Side-chain swaps in a nanobody modelled against an Elusimicrobiota ACT domain-containing protein

Target, an ACT domain-containing protein from Elusimicrobiota: MAISVVKQYSVFLINEPGALKNFAELFVRENVDVIAISQDVRYDAAVVRLAIKYEQEISHALTKAGFTSVKTDAICLDAPNRVGLIRDIGSVLSNNGINITTIYGTAGAGTDSRWIIVVNDITKALNALEASGLFN

Starting binder, a nanobody (VHH): EVQLVESGGGLVQAGGSLRLSCAASGFTSSSYYMTWYRQAPGKEREWVAAITNSGNTSYADSVKGRFTISRDNSKNTVYLQMNSLKPEDTAVYYCNVSYYNRYGKREEYWGQGTQVTVSS

Folding the sequences together gives this model.
Amino acid sequence: MAISVVKQYSVFLINEPGALKNFAELFVRENVDVIAISQDVRYDAAVVRLAIKYEQEISHALTKAGFTSVKTDAICLDAPNRVGLIRDIGSVLSNNGINITTIYGTAGAGTDSRWIIVVNDITKALNALEASGLFN
Amino acid sequence: EVQLVESGGGLVQAGGSLRLSCAASGFTSSSYYMTWYRQAPGKEREWVAAITNSGNTSYADSVKGRFTISRDNSKNTVYLQMNSLKPEDTAVYYCNVSYYNRYGKREEYWGQGTQVTVSS
């Protein structure tokens, strides 16, 4: 079980066939190590949220490729998948007055899960999760 | 320089009580947490209890109801009140202070440890 900090890029795409494919070609060109990805669509636009290693910087590459993006620090939480895991994470954060603004992840790859969590105070959230004993 | 000094360990009979202290100095983070760990001979270090700088507490299942972590901000000191001690609580107890810095890196500091021995 591990908690880490990752970079999340929110990238704005036109909602049309092939848009995600064209964006994903950047992953190959820039050798991007994708940790997690999510897409949400609103009207004629899509927002792709891409989580990558904290040390890797792609803001310049995104701009050169013509993409508009916003970078945010996010929590990457790797834990065995179990009933109640998300509720327990939510309780730790709410008990410490921390608001979750974005959460996405994967579950059911065997016993493992990965969650990307964006909060309003990442330092306080990290300390609260580490101090909770939830992942010991 | 960050320094952590544990005290309060000793020999106690089963069912007895001890109060451990961890005096901290030399760190400037406004957002941090302090943790007690323990390590019995031949075993891996085990998380016991933690407290945030805002006072939120958490405990390992094996010590809930018996141990209480608390802090005194005026003395920059964290305590572990250990009641109803059992022989399986025998270990070296370590104090740890941890925080994530503004670059997202975890910084961590350890004390030297204090021995707790619970006789039957």
């Amino acid at each position: 079980m591990a908690i880490s900090v990752v970079k999340q890029y929110s990238v704005f795409l036109i909602n049309e066939p092939g848009a995600l494919k064209n964006f994903a070609e950047l992953f190959v060109r820039e050798n991007v190590d994708v940790i997690a990805i999510s897409q949400d669509v609103r009207y004629d636009a899509a927002v792709v949220r891409l989580a990558i290693k904290y040390e890797q910087e792609i803001s310049h590459a995104l701009t050169k490729a013509g993409f508009t993006s916003v970078k945010t620090d996010a929590i990457c939480l790797d834990a065995p998948n179990r009933v109640g895991l998300i509720r327990d994470i939510g309780s730790v954060l709410s008990n410490n007055g921390i608001n979750i603004t974005t959460i996405y992840g994967t579950a059911g790859a065997g016993t493992d899960s990965r969650w990307i969590i964006v909060v309003n105070d990442i330092t306080k959230a990290l300390n609260a999760l580490e101090a909770s004993g939830l992942f010991n | 320089e960050v320094q952590l000094v544990e005290s309060g360990g000793g020999l106690v009979q089963a069912g007895g009580s001890l109060r451990l202290s961890c005096a901290a100095s030399g760190f400037t983070s406004s957002s941090y947490y302090m943790t007690w760990y323990r390590q019995a001979p031949g075993k891996e270090r085990e998380w016991v209890a933690a407290i945030t700088n805002s006072g939120n507490t958490s405990y390992a299942d094996s010590v809930k109801g018996r141990f209480t972590i608390s802090r005194d901000n005026s003395k920059n000191t964290v305590y572990l009140q250990m009641n109803s001690l059992k022989p399986e609580d025998t270990a070296v107890y370590y104090c740890n202070v941890s925080y994530y810095n503004r670059y997202g890196k975890r910084e961590e500091y350890w004390g030297q440890g204090t021995q707790v021995t619970v006789s039957s």

The site centered on a helical stretch of the target from Ile122 to Ser132. Around it lay helix residues Asn95 and Asn96, strand residues Ile3, Val5 and Asp73, and loop residues Tyr54, Glu55, Gly133 and Asn136. Residues were numbered sequentially along each chain, without an antibody numbering scheme. Every structure and binding outcome reported here was predicted by computation, and none was measured. Each candidate was built from, and compared with, the best design up to that point, called the working design.

The first candidate carried p.Thr52Val in CDR2, where the binder's threonine lay in light contact with target Asn96, Asn127, Ala128 and Ala131. Taken alone, this variant was predicted to bind more tightly than the starting nanobody, and it became the working design. Valine grazed the same residues, so the contacts did not explain the gain. It has nearly the shape of threonine, with a methyl in place of the hydroxyl, and may have been better suited to lying beside the target's alanines.

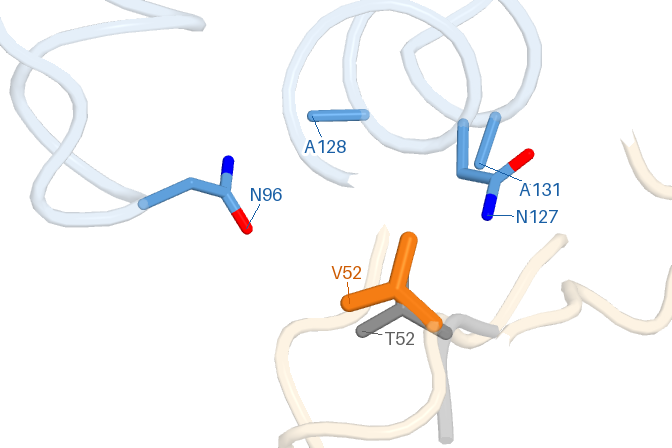
The p.Thr52Val swap near target Asn96, Asn127, Ala128 and Ala131, with the old side chain in gray, the new one in orange and target residues in blue. Here and below, any dashes link polar atoms that lie close in one sampled model; the text goes by what most predictions agree on, which may be fewer bonds.

In CDR1, p.Ser31His replaced a serine that hydrogen-bonded to target Asn127 through both its backbone and its side chain. According to the model, the swap likely diminished binding, and it was dropped. Histidine kept the backbone bond and rested against target Thr123, but the side-chain bond was gone. The bulkier ring probably could not put a polar atom where Asn127 needed it, and the added packing did not appear to compensate.

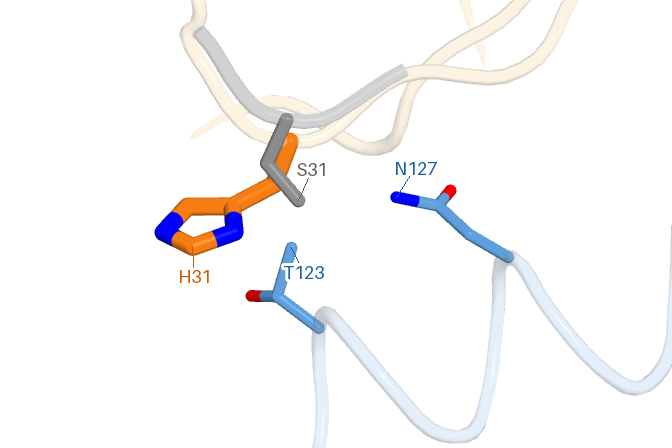
The p.Ser31His swap beside target Thr123 and Asn127.

The CDR3 swap p.Arg106Lys exchanged an arginine that only brushed target Glu130. Our calculations indicated that it was roughly neutral toward complex formation, so the arginine stayed. Lysine formed a salt bridge with Glu130, but both side chains are long, flexible and positive, and the target may have experienced much the same attraction from either.

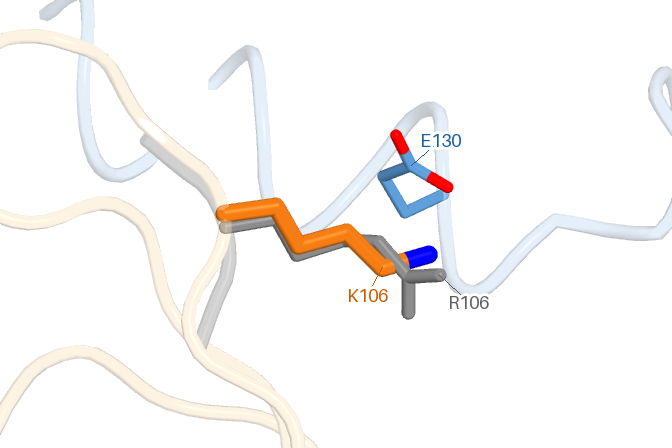
The p.Arg106Lys swap beside target Glu130.

Also in CDR3, p.Gly104Asn put a side chain on a glycine that made slight contact with target Val5. The prediction was that this probably left the binder binding far less tightly, and the swap was discarded. The variant could not be placed reliably on the target, leaving no new contacts to interpret. One possibility was that a short polar amide, which gives up favorable contacts with water when buried, was a poor neighbor for the nonpolar valine.

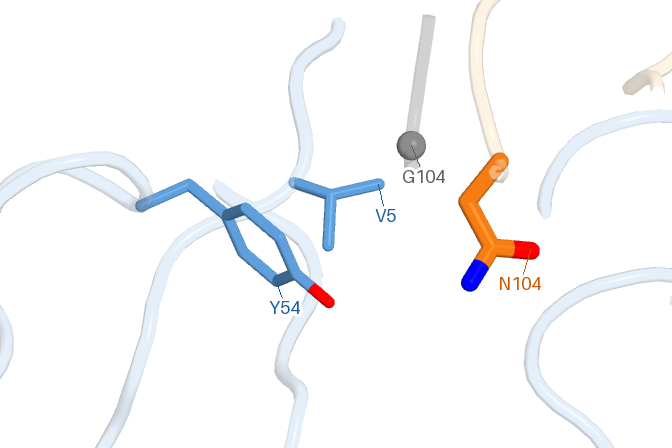
The p.Gly104Asn variant overlaid on the earlier design's pose, with target Val5 and Tyr54.

The next candidate was p.Tyr33Arg/p.Tyr100Thr. The binder's Tyr33, in CDR1, lay against target Asn127, Glu130 and Ala131. Its Tyr100, in CDR3, packed against Leu126 and Glu130 and hydrogen-bonded to Glu130 and the backbone of Ile3. With both swaps in place, the target was predicted to be engaged far worse than by the working design, which was retained. No dependable binding arrangement emerged. Removing both rings plausibly took away much of the surface that met the helix, although the loss could not be assigned to either swap.

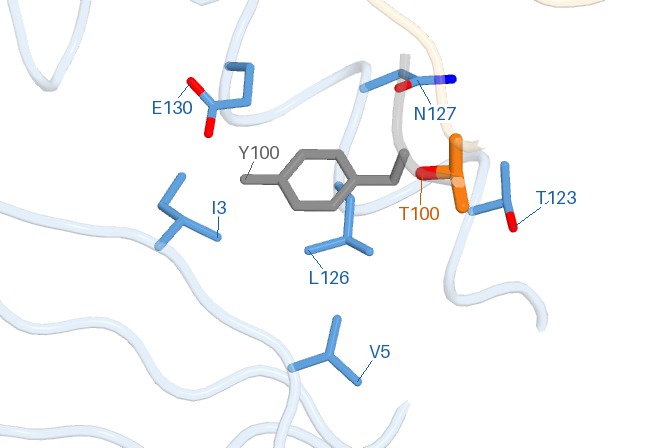
The p.Tyr100Thr swap, with the variant overlaid on the earlier design's pose, among target Ile3, Val5, Thr123, Leu126, Asn127 and Glu130.

The single swap p.Tyr33Asn changed only the ring that covered target Asn127, Glu130 and Ala131. By itself, it was expected to make binding much weaker than that of the working design, and it was not kept. The position of the binder again became uncertain. This time the loss belonged to position 33 alone, suggesting that a small amide could not stand in for the broad, flat face of tyrosine against the helix.

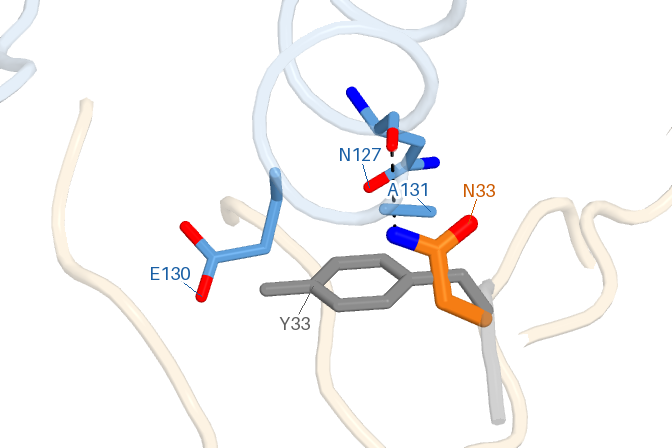
The p.Tyr33Asn swap beside target Asn127, Glu130 and Ala131.

In CDR2, p.Ser54Asp altered a serine at the fringe of target Asn96. From what the model showed, it likely had little or no effect on binding, and the serine remained. The aspartate made a salt bridge with target Lys124. Ion pairs at the edge of an interface compete with water and restrict flexible side chains, which may have cancelled the attraction.

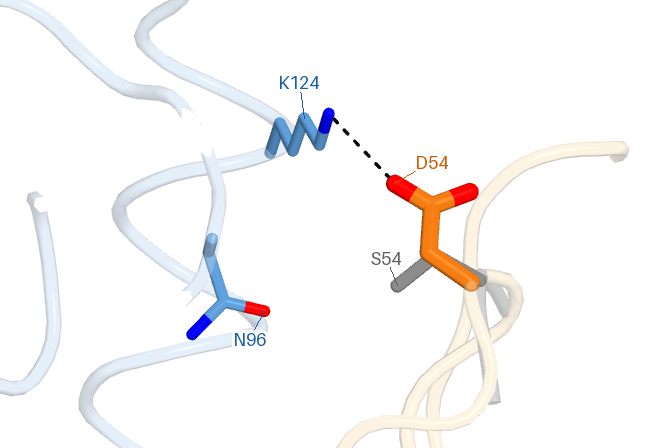
The p.Ser54Asp swap near target Asn96 and Lys124.

The candidate p.Tyr33Trp/p.Val52Ser changed both the tyrosine lying on target Asn127, Glu130 and Ala131 and the valine that grazed Asn96, Asn127, Ala128 and Ala131. Our calculations indicated that the pair strongly disfavored complex formation, and it was set aside. The model found no trustworthy placement for this variant. Tryptophan may have been too large for the space, and serine returned a hydroxyl to position 52 while shrinking the side chain. Either or both could have been responsible.

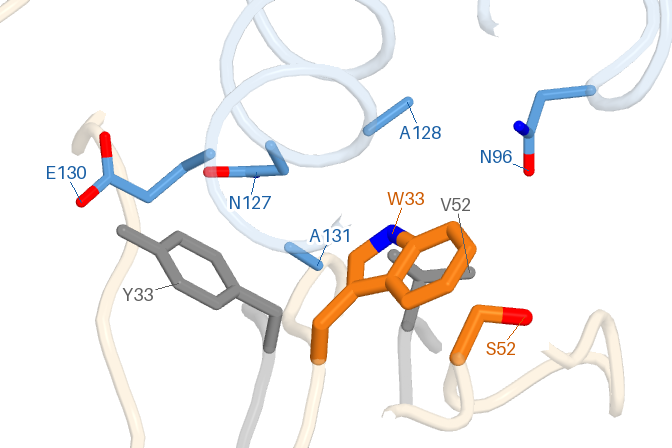
The p.Tyr33Trp/p.Val52Ser swaps with target Asn96, Asn127, Ala128, Glu130 and Ala131.

Two binder serines were replaced in p.Ser31Asp/p.Ser58Asn. Ser31 held the hydrogen bonds to target Asn127, while Ser58, in CDR2, bonded to the backbone of Ala131 and sat against Ser132. In the prediction, the pair probably left the binder binding more tightly, and this candidate became the working design. Asp31 preserved both the backbone and side-chain bonds to Asn127 and added packing against Thr123. Asn58 retained the serine's contacts and also packed against Ala131. Each swap thus appeared to extend contact without sacrificing a hydrogen bond, unlike the earlier histidine, but their separate contributions were unknown.

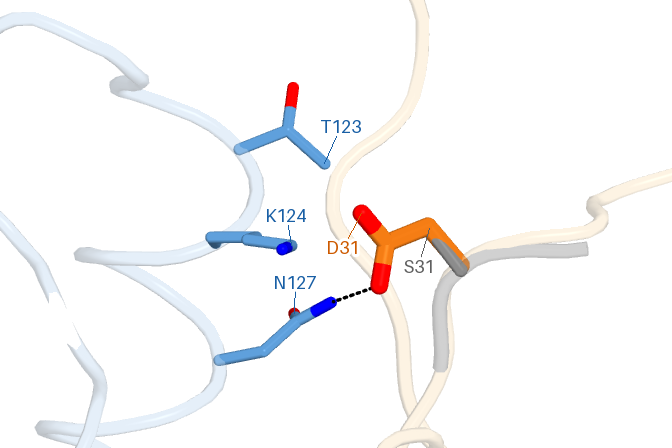
The p.Ser31Asp swap near target Thr123, Lys124 and Asn127.

The swap p.Tyr100Lys removed a ring that now packed against target Val5, Leu126 and Glu130 and hydrogen-bonded to Glu130. With lysine in place, the target was predicted to be engaged about as well as by the working design, so tyrosine was kept. Lysine still packed against Leu126 and Glu130, formed a salt bridge with Glu130, and hydrogen-bonded to the Ile3 backbone and, through its own backbone, to Asn127. Elsewhere, binder Tyr33 gained a hydrogen bond to target Glu130, Arg102 a salt bridge with Asp73, and Tyr103 packing against Tyr54. Against this, binder Asp31 lost its backbone bond to Asn127 and Asn58 its packing on Ala131. The changes seemingly balanced, with lysine's long carbon chain and charged tip substituting for the ring and hydroxyl.

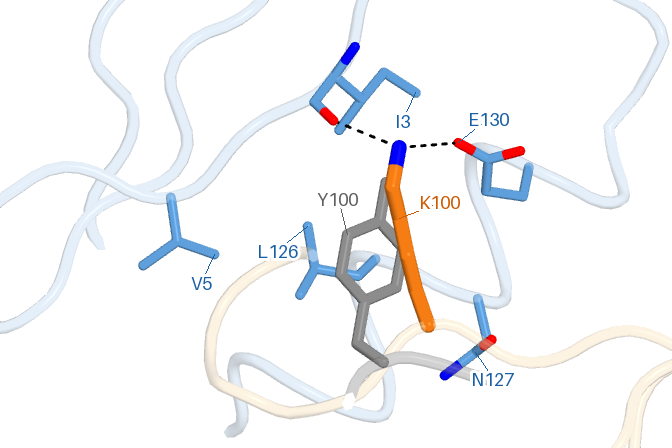
The p.Tyr100Lys swap among target Ile3, Val5, Leu126, Asn127 and Glu130.

The following candidate, p.Gly104Met, returned to the CDR3 glycine that lay just within reach of target Val5. Taken alone, this variant was predicted to bind far more tightly than the working design, and it took over that role. Methionine packed against target Val5 and Tyr54. Its flexible, nonpolar side chain probably filled a hydrophobic patch that glycine had left uncovered. The contrast with asparagine suggested that added bulk helped here only if it had suitable reach and nonpolar character.

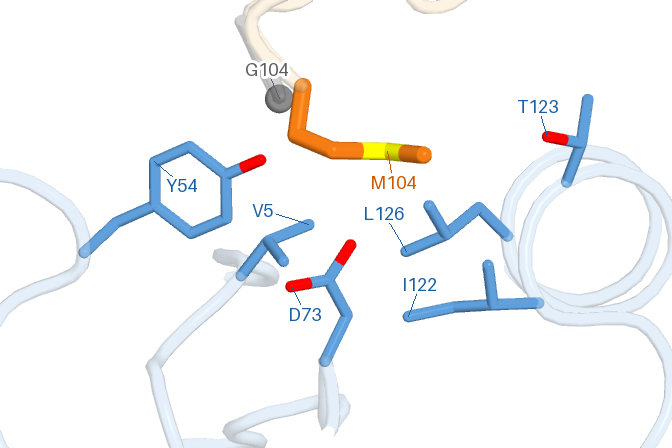
The p.Gly104Met swap among target Val5, Tyr54, Asp73, Ile122, Thr123 and Leu126.

In CDR1, p.Asp31Val/p.Tyr33Gly replaced the aspartate that contacted target Thr123 and Asn127 and the tyrosine that covered Asn127, Glu130 and Ala131. The model suggested that the pair likely diminished binding greatly, and it was rejected. Neither new residue held a stable contact with the target. Binder Tyr32 came to rest on Asn127, and Tyr100 gained hydrogen bonds to Asn127 and the Ile3 backbone but lost its bond to Glu130. Binder Asn58 lost both its hydrogen bond and its packing at Ala131. Valine cannot hydrogen-bond through its side chain and glycine offers no ring, so both swaps may have loosened the hold on the helix.

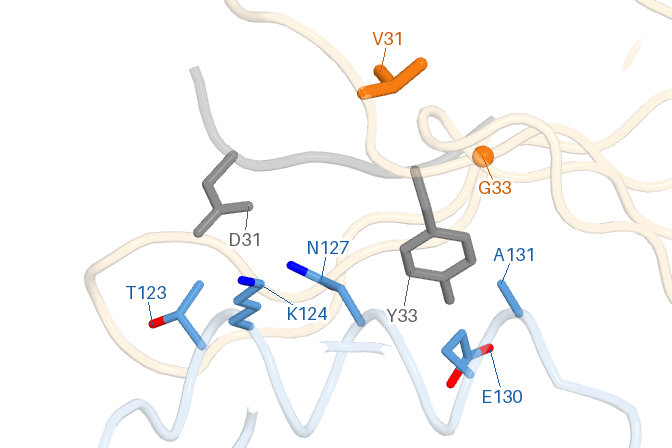
The p.Asp31Val/p.Tyr33Gly swaps near target Thr123, Lys124, Asn127, Glu130 and Ala131.

The CDR3 swap p.Arg102Pro replaced an arginine in marginal contact with target Tyr54. Our calculations indicated that it was about neutral toward complex formation, and it was not adopted. Proline touched Tyr54 just as lightly. The position apparently contributed little through its side chain, and the loop seemed able to accept proline's restricted backbone.

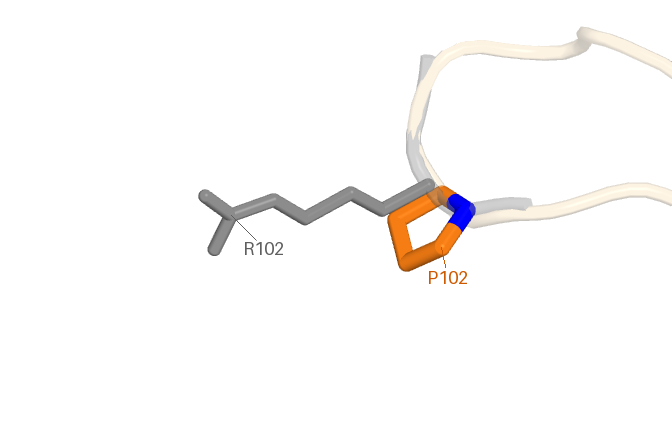
The p.Arg102Pro swap, with no target residue close enough to be drawn.

The swap p.Ser54Asp was then made in the current working design, where the serine had no persistent contact with the target. It was predicted to leave the binder binding about as tightly as before, and it was not carried forward. The salt bridge with target Lys124 reappeared. Its lack of benefit in a second background supported the inference that this peripheral ion pair was worth little.

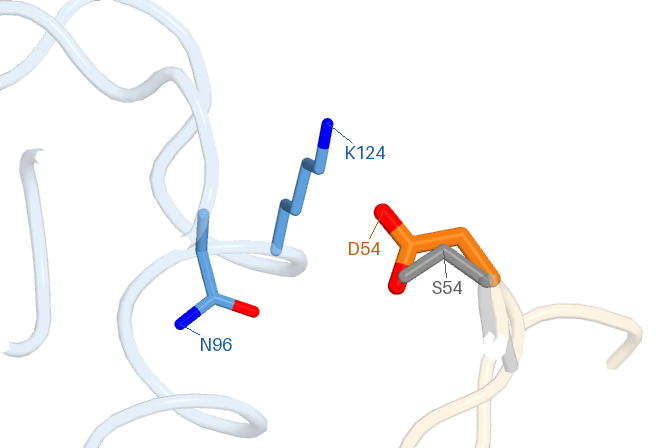
The p.Ser54Asp swap with target Asn96 and Lys124.

The swap p.Arg106Lys was also repeated, now on an arginine that packed against target Glu130 and formed a salt bridge with it. With lysine in place, the modelled complex engaged the target about as well as the working design did, and arginine was retained. Lysine reproduced both interactions, suggesting that the two positive residues were interchangeable here.

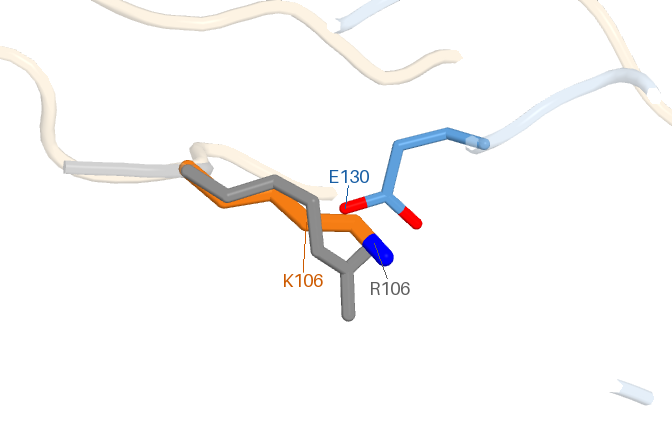
The p.Arg106Lys swap next to target Glu130.

The best design overall carried p.Ser31Asp/p.Thr52Val/p.Ser58Asn/p.Gly104Met. It was predicted to bind far better than the starting nanobody, and its interface was modelled with confidence.

Final binder: EVQLVESGGGLVQAGGSLRLSCAASGFTSSDYYMTWYRQAPGKEREWVAAIVNSGNTNYADSVKGRFTISRDNSKNTVYLQMNSLKPEDTAVYYCNVSYYNRYMKREEYWGQGTQVTVSS

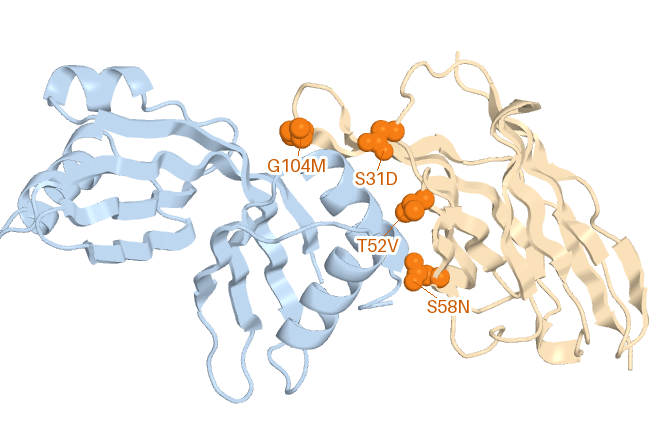
The whole final complex, with the target in pale blue, the binder in pale orange and the side chains that differ from the start as orange spheres.

The predictions favored a binder that covered the target helix closely and reached the nonpolar surface beside it. They favored tyrosine at binder position 33, against target Asn127, Glu130 and Ala131, and methionine at 104, against Val5 and Tyr54. At 31 they favored a small side chain able to hydrogen-bond to Asn127, and at 52 the nonpolar valine over threonine. Asp31 and Asn58, the latter bonded to the Ala131 backbone, were supported only as a pair. Position 100 accepted tyrosine or lysine, each able to pack against Leu126 and offer a polar tip to Glu130, and 106 accepted arginine or lysine. Binder Trp47 lay on target Ser132, Gly133 and Asn136, Ala50 lay on Ala131, Asn56 bonded to Asn95 and Asn96, and Lys105 paired with Glu55, but none of these was varied.

The predictions argued against histidine at 31, asparagine at 104 and replacing Tyr33, since every candidate lacking that tyrosine fared far worse, although only the asparagine swap was tested alone. New salt bridges at 54, 100 and 106 brought no clear predicted gain. What the calculations favored for this target was added, well-fitted packing that preserved the existing hydrogen bonds.